# Substitutions in a helical minibinder against a Streptomyces tetratricopeptide repeat protein

Target, a Streptomyces tetratricopeptide repeat protein (possibly one domain of it): TLVSRNNLAGAYQATGDLNRAIPLYEATLARCEQTLGPTHANTLVTRDNLAGAYEAAGDLDRAVALYEATLARCEQTLGPTHPDTLVTRDNLAGAYEAAGDLDRAVALYEATLARCEQTLGPTHPDTLTSRTILAHVQAAAQISTAIADALTEANRQPPS

Starting binder, 64 residues: SRMGPDDPAWREFRRKRRLKRARRDYEELERLYDRYGPGNPKLKEMAEKAMDIALELMAELEAE

In silico complex, binder last:
Amino acid sequence: TLVSRNNLAGAYQATGDLNRAIPLYEATLARCEQTLGPTHANTLVTRDNLAGAYEAAGDLDRAVALYEATLARCEQTLGPTHPDTLVTRDNLAGAYEAAGDLDRAVALYEATLARCEQTLGPTHPDTLTSRTILAHVQAAAQISTAIADALTEANRQPPS
Amino acid sequence: SRMGPDDPAWREFRRKRRLKRARRDYEELERLYDRYGPGNPKLKEMAEKAMDIALELMAELEAE
């Protein structure tokens, strides 16, 4: 089944066999899109898994592009508060974070938290975790800014 | 079964991935603390807070 193929590719990925995982995810995704459509839950999961495999392979550009396309479709078809849209936004934010684009990651995590609070409630475990993730990424962004400021200050005092 | 946000297999995959990232981020924060903390008390305090938040995230993910 398509679910079984996703599980097999996941096992390959877990053992580090990206050479087998990625083509299997790619083939499975093509089948899911043809038979189930681009916003079906199994299609979305397959895209997320493939993007994760690209990320593990260091192909952050393809991972980000895949999540961006998926999120746009989910927002249009399922709406901004649908659970699958929230999962995809979270994964895209993670991909931006991995790529070092912390400002974009923070913006997405802020939107995700607000919608989790509205849809799932402020005490839901996923909402609580989303809040902690946002705090983590915000702190990382602030440190990046502070380091950049420190390096700029060092350059203003040229060693001559 | 459905591979959405309520699927136990997906939740476990997501949990492990986030935990691995939080641990890596904690280690990087330690390196930044060691490299830039001496002589920069503001950065030292920021790194300490960020490390505490990373530990909290790891604890939340491990409790699930």

The site ran across the target's helices. The binder's first helix presented arginines to acidic target residues, including Glu55, Asp90 and Asp126, while its second lay along a more hydrophobic stretch from target Thr132 to Ile147.

All structures and effects on binding described here came from computation, with no experimental measurement. Each variant was built on and compared with the best design so far, the incumbent.

## F13D, R18T, A50Y and A54S

Binder Arg18 packed on target Ile133. The others made glancing contacts: Phe13 with target Asn49, Ala50 with target Ala139 and Ile143, and Ala54 with target His136.

Predicted binding was greatly reduced. Binder Tyr50 and Ser54 both hydrogen-bonded to target His136, but the pose shifted. Added bulk may have displaced the helix, though no single substitution could be blamed.

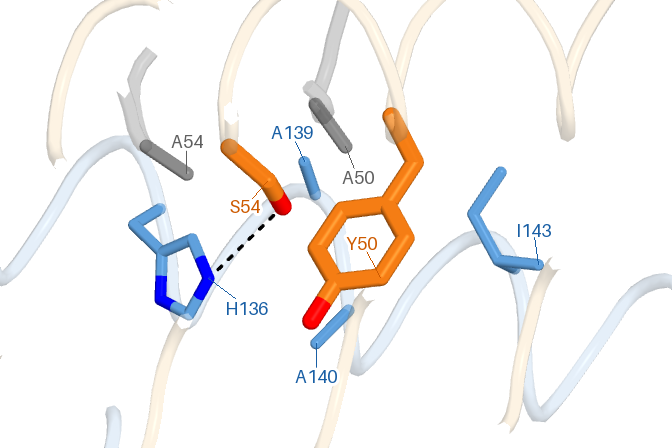
A50Y and A54S beside target His136, Ala139, Ala140 and Ile143, with old side chains gray, new ones orange and target residues blue. Throughout, dashed lines are the polar contacts of just the one model drawn; the description keeps to bonds found in a majority of the models.

## E27A

Glu27, in the binder's first helix, had no stable partner on the target.

Predicted binding was essentially unchanged. Alanine found no partner either, as expected of a position outside the interface.

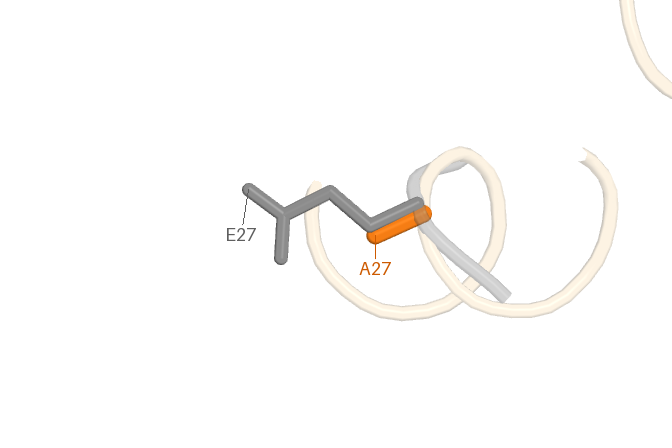
E27A, with no target residue near enough to draw.

## D25E

Binder Asp25 packed against and hydrogen-bonded to target His136, close to the like charge of target Glu97.

The substitution reduced predicted binding. Glutamate kept the hydrogen bond but now pressed on target Glu97, probably worsening the repulsion, and binder Leu57 lost its packing on target His136.

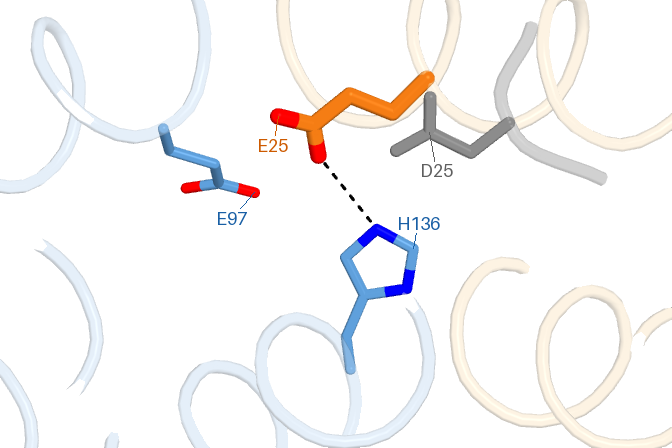
D25E with target Glu97 and His136.

## N40S

Asn40, in the loop between the binder's helices, only brushed target Ala150.

Predicted binding was reduced. Serine made no lasting contact, but losing so faint a touch hardly explained the result.

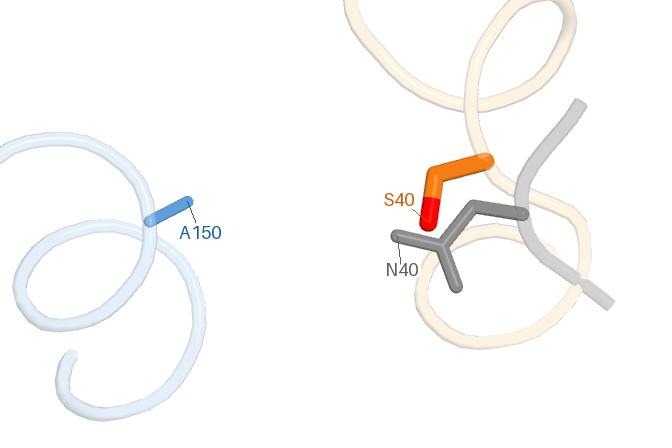
N40S near target Ala150.

## A54N

Ala54, in the binder's second helix, just reached target His136.

With asparagine, predicted binding was reduced. It packed on the histidine, but a larger polar group may have fitted poorly there, and asparagine also favors helices less than alanine.

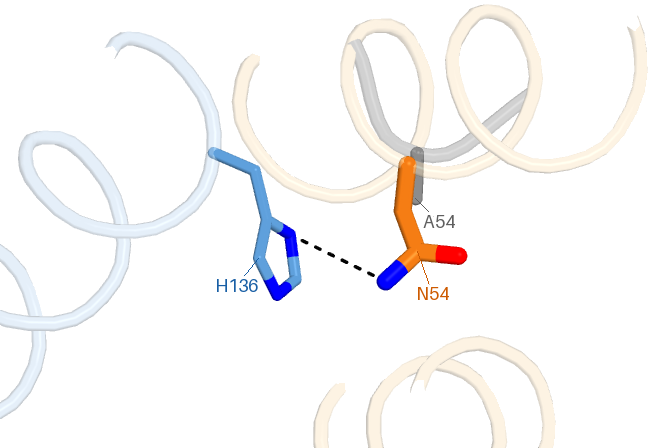
A54N beside target His136.

## R11A

Binder Arg11 formed a salt bridge with target Asp126.

Predicted binding was reduced. Alanine had no target contact, and gains elsewhere, including a salt bridge from binder Arg24 to target Glu55, apparently could not replace the lost charge pair.

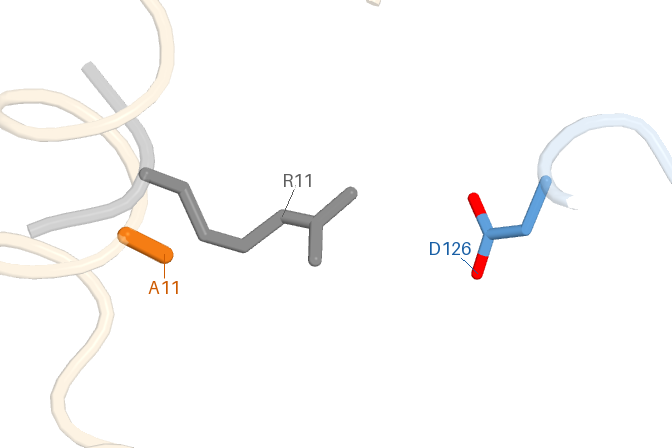
R11A and target Asp126.

## R18Q

Binder Arg18, in the first helix, rested on target Ile133.

This variant had reduced predicted binding. Glutamine kept that packing and hydrogen-bonded to target Tyr109, but removed a positive charge near target Asp90, a plausible cost.

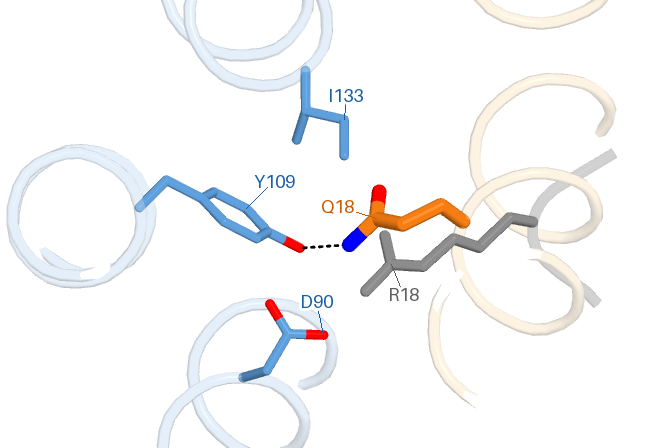
R18Q among target Asp90, Tyr109 and Ile133.

## A54E

The small methyl group of binder Ala54 lay at the edge of target His136.

Predicted binding was sharply reduced, and the complex could not be modelled with confidence. With no reliable contacts to inspect, poor room for a long, charged side chain remained only a guess.

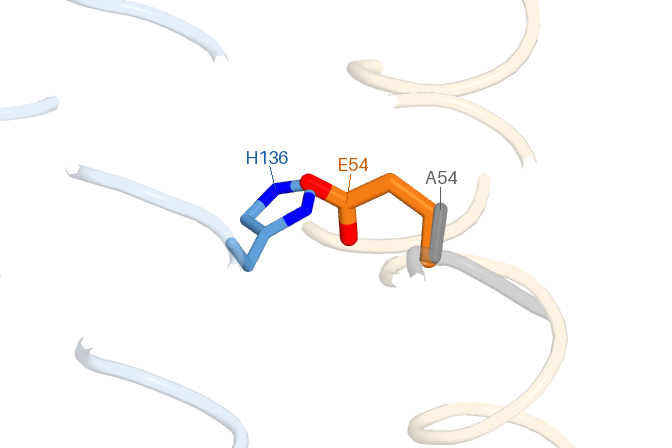
A54E near target His136, with the variant superimposed on the earlier pose.

## R2E, R14E, A54V and E56Q

Binder Arg2 had no regular partner, Arg14 paired with target Asp90, Ala54 grazed target His136, and Glu56 packed on target Thr132.

Together they greatly reduced predicted binding. The binder adopted a different pose, with its Glu14 bridging to target Arg156. Reversing a charge opposite target Asp90 was a likely contributor, though it was not isolated.

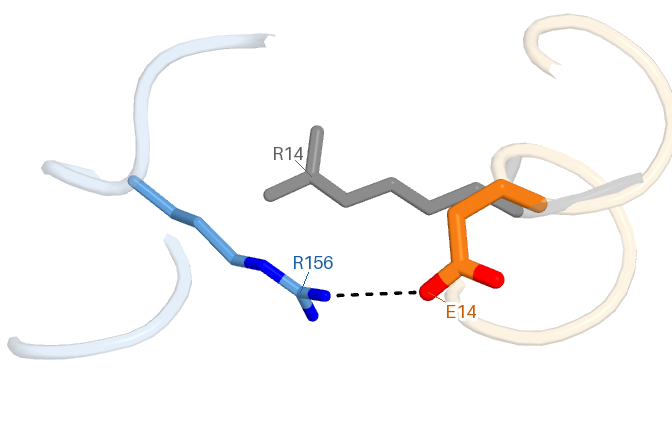
R14E and target Arg156, with the old binder superimposed on the new pose.

## E60D

Glu60, late in the binder's second helix, both hydrogen-bonded to and packed on target Thr132.

Shortening it reduced predicted binding. Aspartate retained the hydrogen bond but lost the packing, suggesting that the side chain's carbon portion mattered.

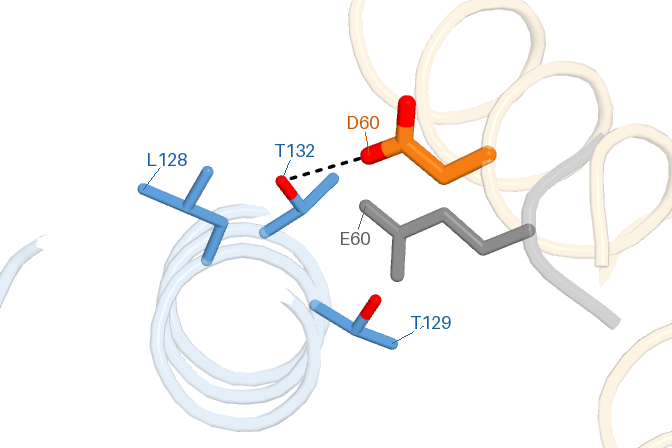
E60D with target Leu128, Thr129 and Thr132.

## F13Y, L43I, E56K and E60I

Binder Phe13 skimmed target Asn49, Leu43 packed on target Ile147, and Glu56 and Glu60 both met target Thr132.

Predicted binding was improved, and this variant became the incumbent. Binder Ile60 traded a hydrogen bond for packing on target Thr129 and Thr132, and Ile43 added target Ala146. Binder Tyr13 and Lys56 made little contact. Better nonpolar packing or less negative charge could have helped, but the credit could not be divided.

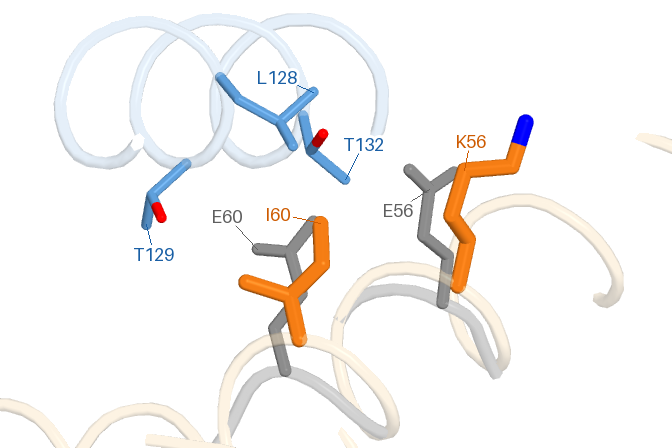
E60I and E56K with target Leu128, Thr129 and Thr132.

## D25G

Binder Asp25 still hydrogen-bonded to target His136 while sitting near target Glu97.

Predicted binding was improved, so Gly25 was carried forward. Glycine scarcely touched the histidine, and binder Arg14 lost its salt bridge to target Asp90. Relief of repulsion from target Glu97 probably outweighed those losses, consistent with D25E.

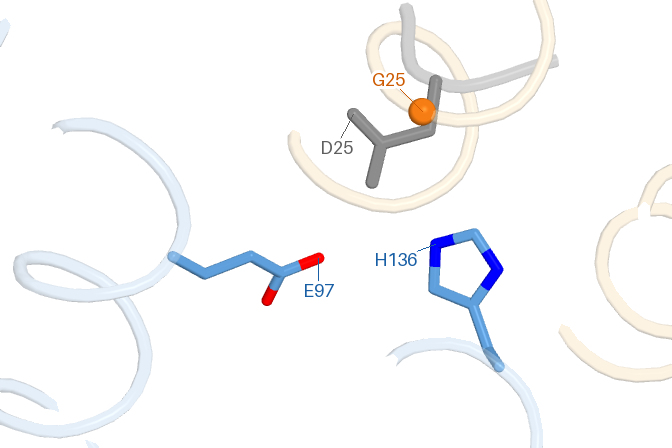
D25G with target Glu97 and His136.

## Y13E, R14K, R21Y and L32A

Binder Tyr13 brushed target Asp48 and Asn49, and Arg14 brushed target Asp90 and Asp126. Binder Arg21 bridged to target Asp90 and packed on Gly94, while binder Leu32 packed on target Ile147.

Predicted binding was about the same, and the incumbent stayed. Binder Lys14 paired with target Asp90, and binder Tyr21 hydrogen-bonded to target Glu55 and covered Gly94, Glu97 and Ala98. Binder Glu13 and Ala32 made little contact, so gains and losses may have cancelled.

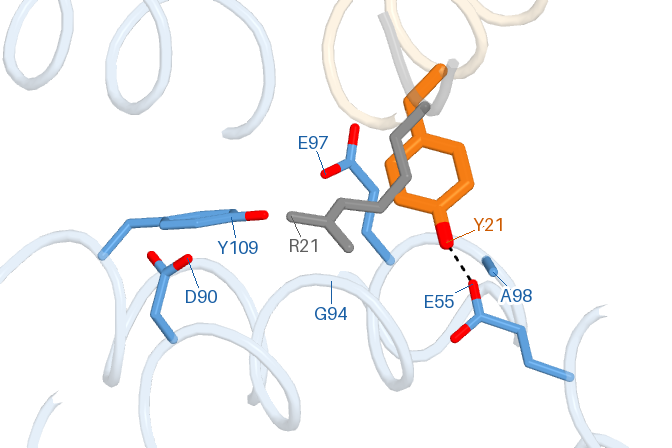
R21Y among target Glu55, Asp90, Gly94, Glu97, Ala98 and Tyr109.

## R18K, R21Y, R24H and M46I

Binder Arg18 and Arg21 both bridged to target Asp90, Arg24 lightly touched target Glu55 and Ala98, and Met46 packed on target Gln142, Ile143 and Ala146.

This set reduced predicted binding. Binder Lys18 kept its bridge and Tyr21 hydrogen-bonded to target Glu55, but binder Ile46 lost target Ala146. The pose shifted, separating binder Trp10 from target Val87 and binder Arg11 from target Asp126, which may have explained the drop.

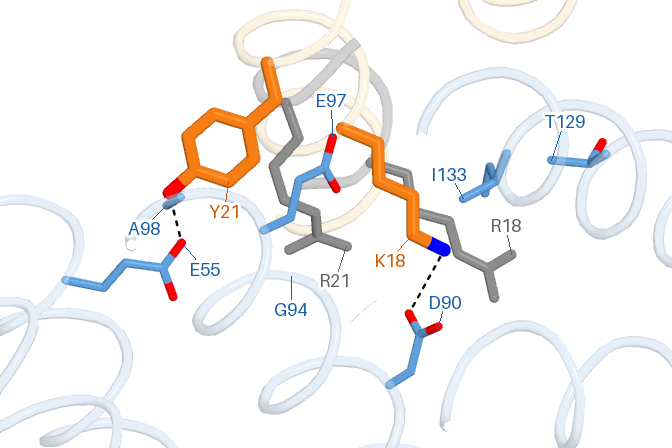
R21Y and R18K with target Glu55, Asp90, Gly94, Glu97, Ala98, Thr129 and Ile133.

## L32K

Leu32, toward the end of the binder's first helix, lay against target Ile147.

Lysine left predicted binding effectively unchanged. It preserved the packing, presumably through its methylene groups, and added a hydrogen bond to target Ser144 without evident benefit.

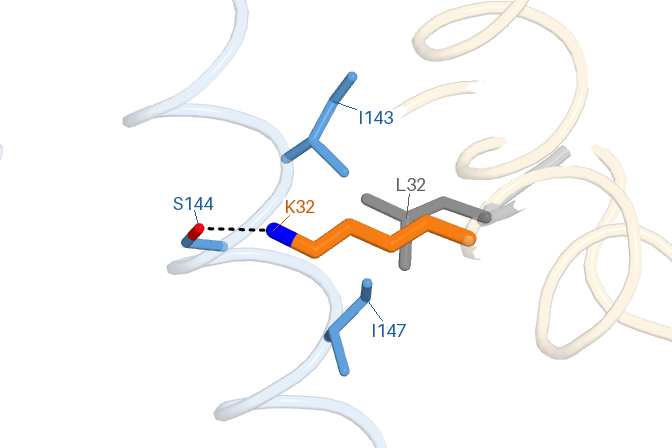
L32K beside target Ile143, Ser144 and Ile147.

## Y13F, G25D, K56E and I60E

Binder Tyr13, Gly25 and Lys56 had only faint contacts, while Ile60 packed on target Leu128, Thr129 and Thr132. All four returned to their starting identities.

Predicted binding was reduced. Hydrogen bonds to target His136 and Thr132 came back, but so did the like charge beside target Glu97, and packing at binder position 60 shrank. Both costs fitted the earlier variants.

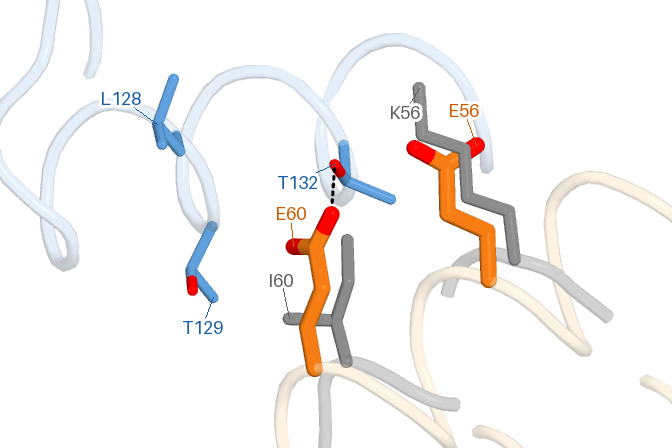
I60E and K56E with target Leu128, Thr129 and Thr132.

## I43L

Ile43, early in the binder's second helix, packed on target Ala146 and Ile147.

Predicted binding was practically unchanged, and Ile43 stayed. Leucine covered the same residues, suggesting that L43I had contributed little to the earlier improvement.

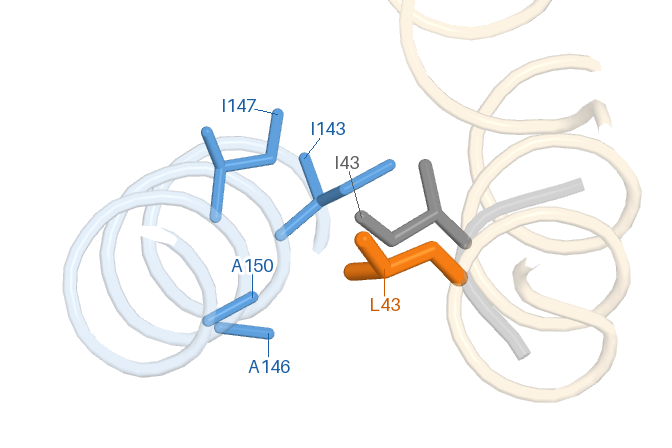
I43L with target Ile143, Ala146, Ile147 and Ala150.

## R14I

In the incumbent, binder Arg14 made only marginal contact with target Asp90 and Asp126.

Predicted binding was improved, and the substitution was kept. Isoleucine packed on target Val87 and Asp90, binder Tyr13 also settled on target Val87, and binder Arg17 hydrogen-bonded to target Asn91. With binder Arg18 and Arg21 already pairing with target Asp90, nonpolar packing was probably worth more than another charge.

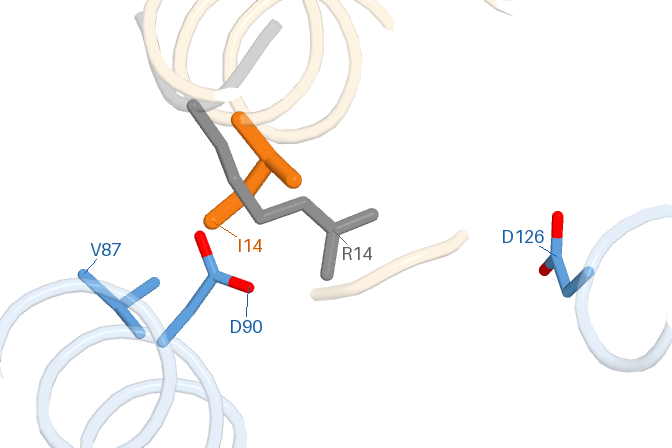
R14I with target Val87, Asp90 and Asp126.

## What the predictions favored

The R14I variant was the best overall, carrying F13Y, R14I, D25G, L43I, E56K and E60I. Its interface was confidently modelled, and predicted binding was greatly improved over the start.

Final binder: SRMGPDDPAWREYIRKRRLKRARRGYEELERLYDRYGPGNPKIKEMAEKAMDIALKLMAILEAE

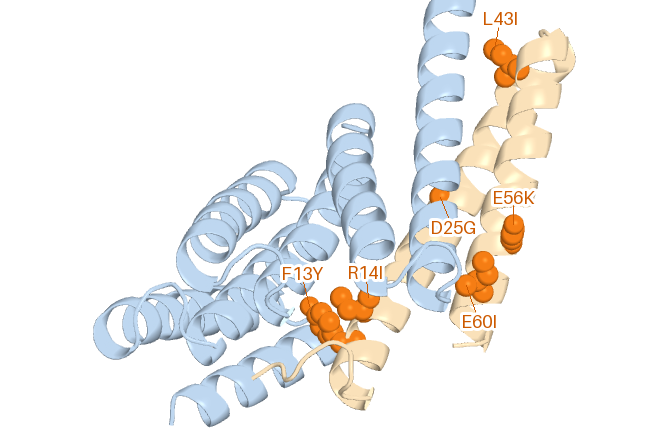
The final complex, with the target pale blue, the binder pale orange and side chains differing from the start as orange spheres.

The predictions favored positive charge facing the target's acids: binder Arg11 at target Asp126, and binder Arg18 and Arg21 at target Asp90, although tyrosine at 21 was tolerated in one combination. Binder Trp10, Tyr13 and Ile14 supplied packing around target Val87.

On the binder's second helix, Met46, Ile53 and Leu57 covered the target from Thr132 to Ala146. Position 60 appeared to need enough hydrocarbon to pack on target Thr132. Target Ile147 accepted leucine or isoleucine at binder position 43, and leucine or lysine at 32.

The things to avoid were an acid at binder position 25 beside target Glu97, where glycine did better, and anything larger than alanine at binder position 54, since every variant enlarging it had reduced predicted binding. Extra hydrogen bonds did not reliably compensate for lost charge pairing or a disturbed pose.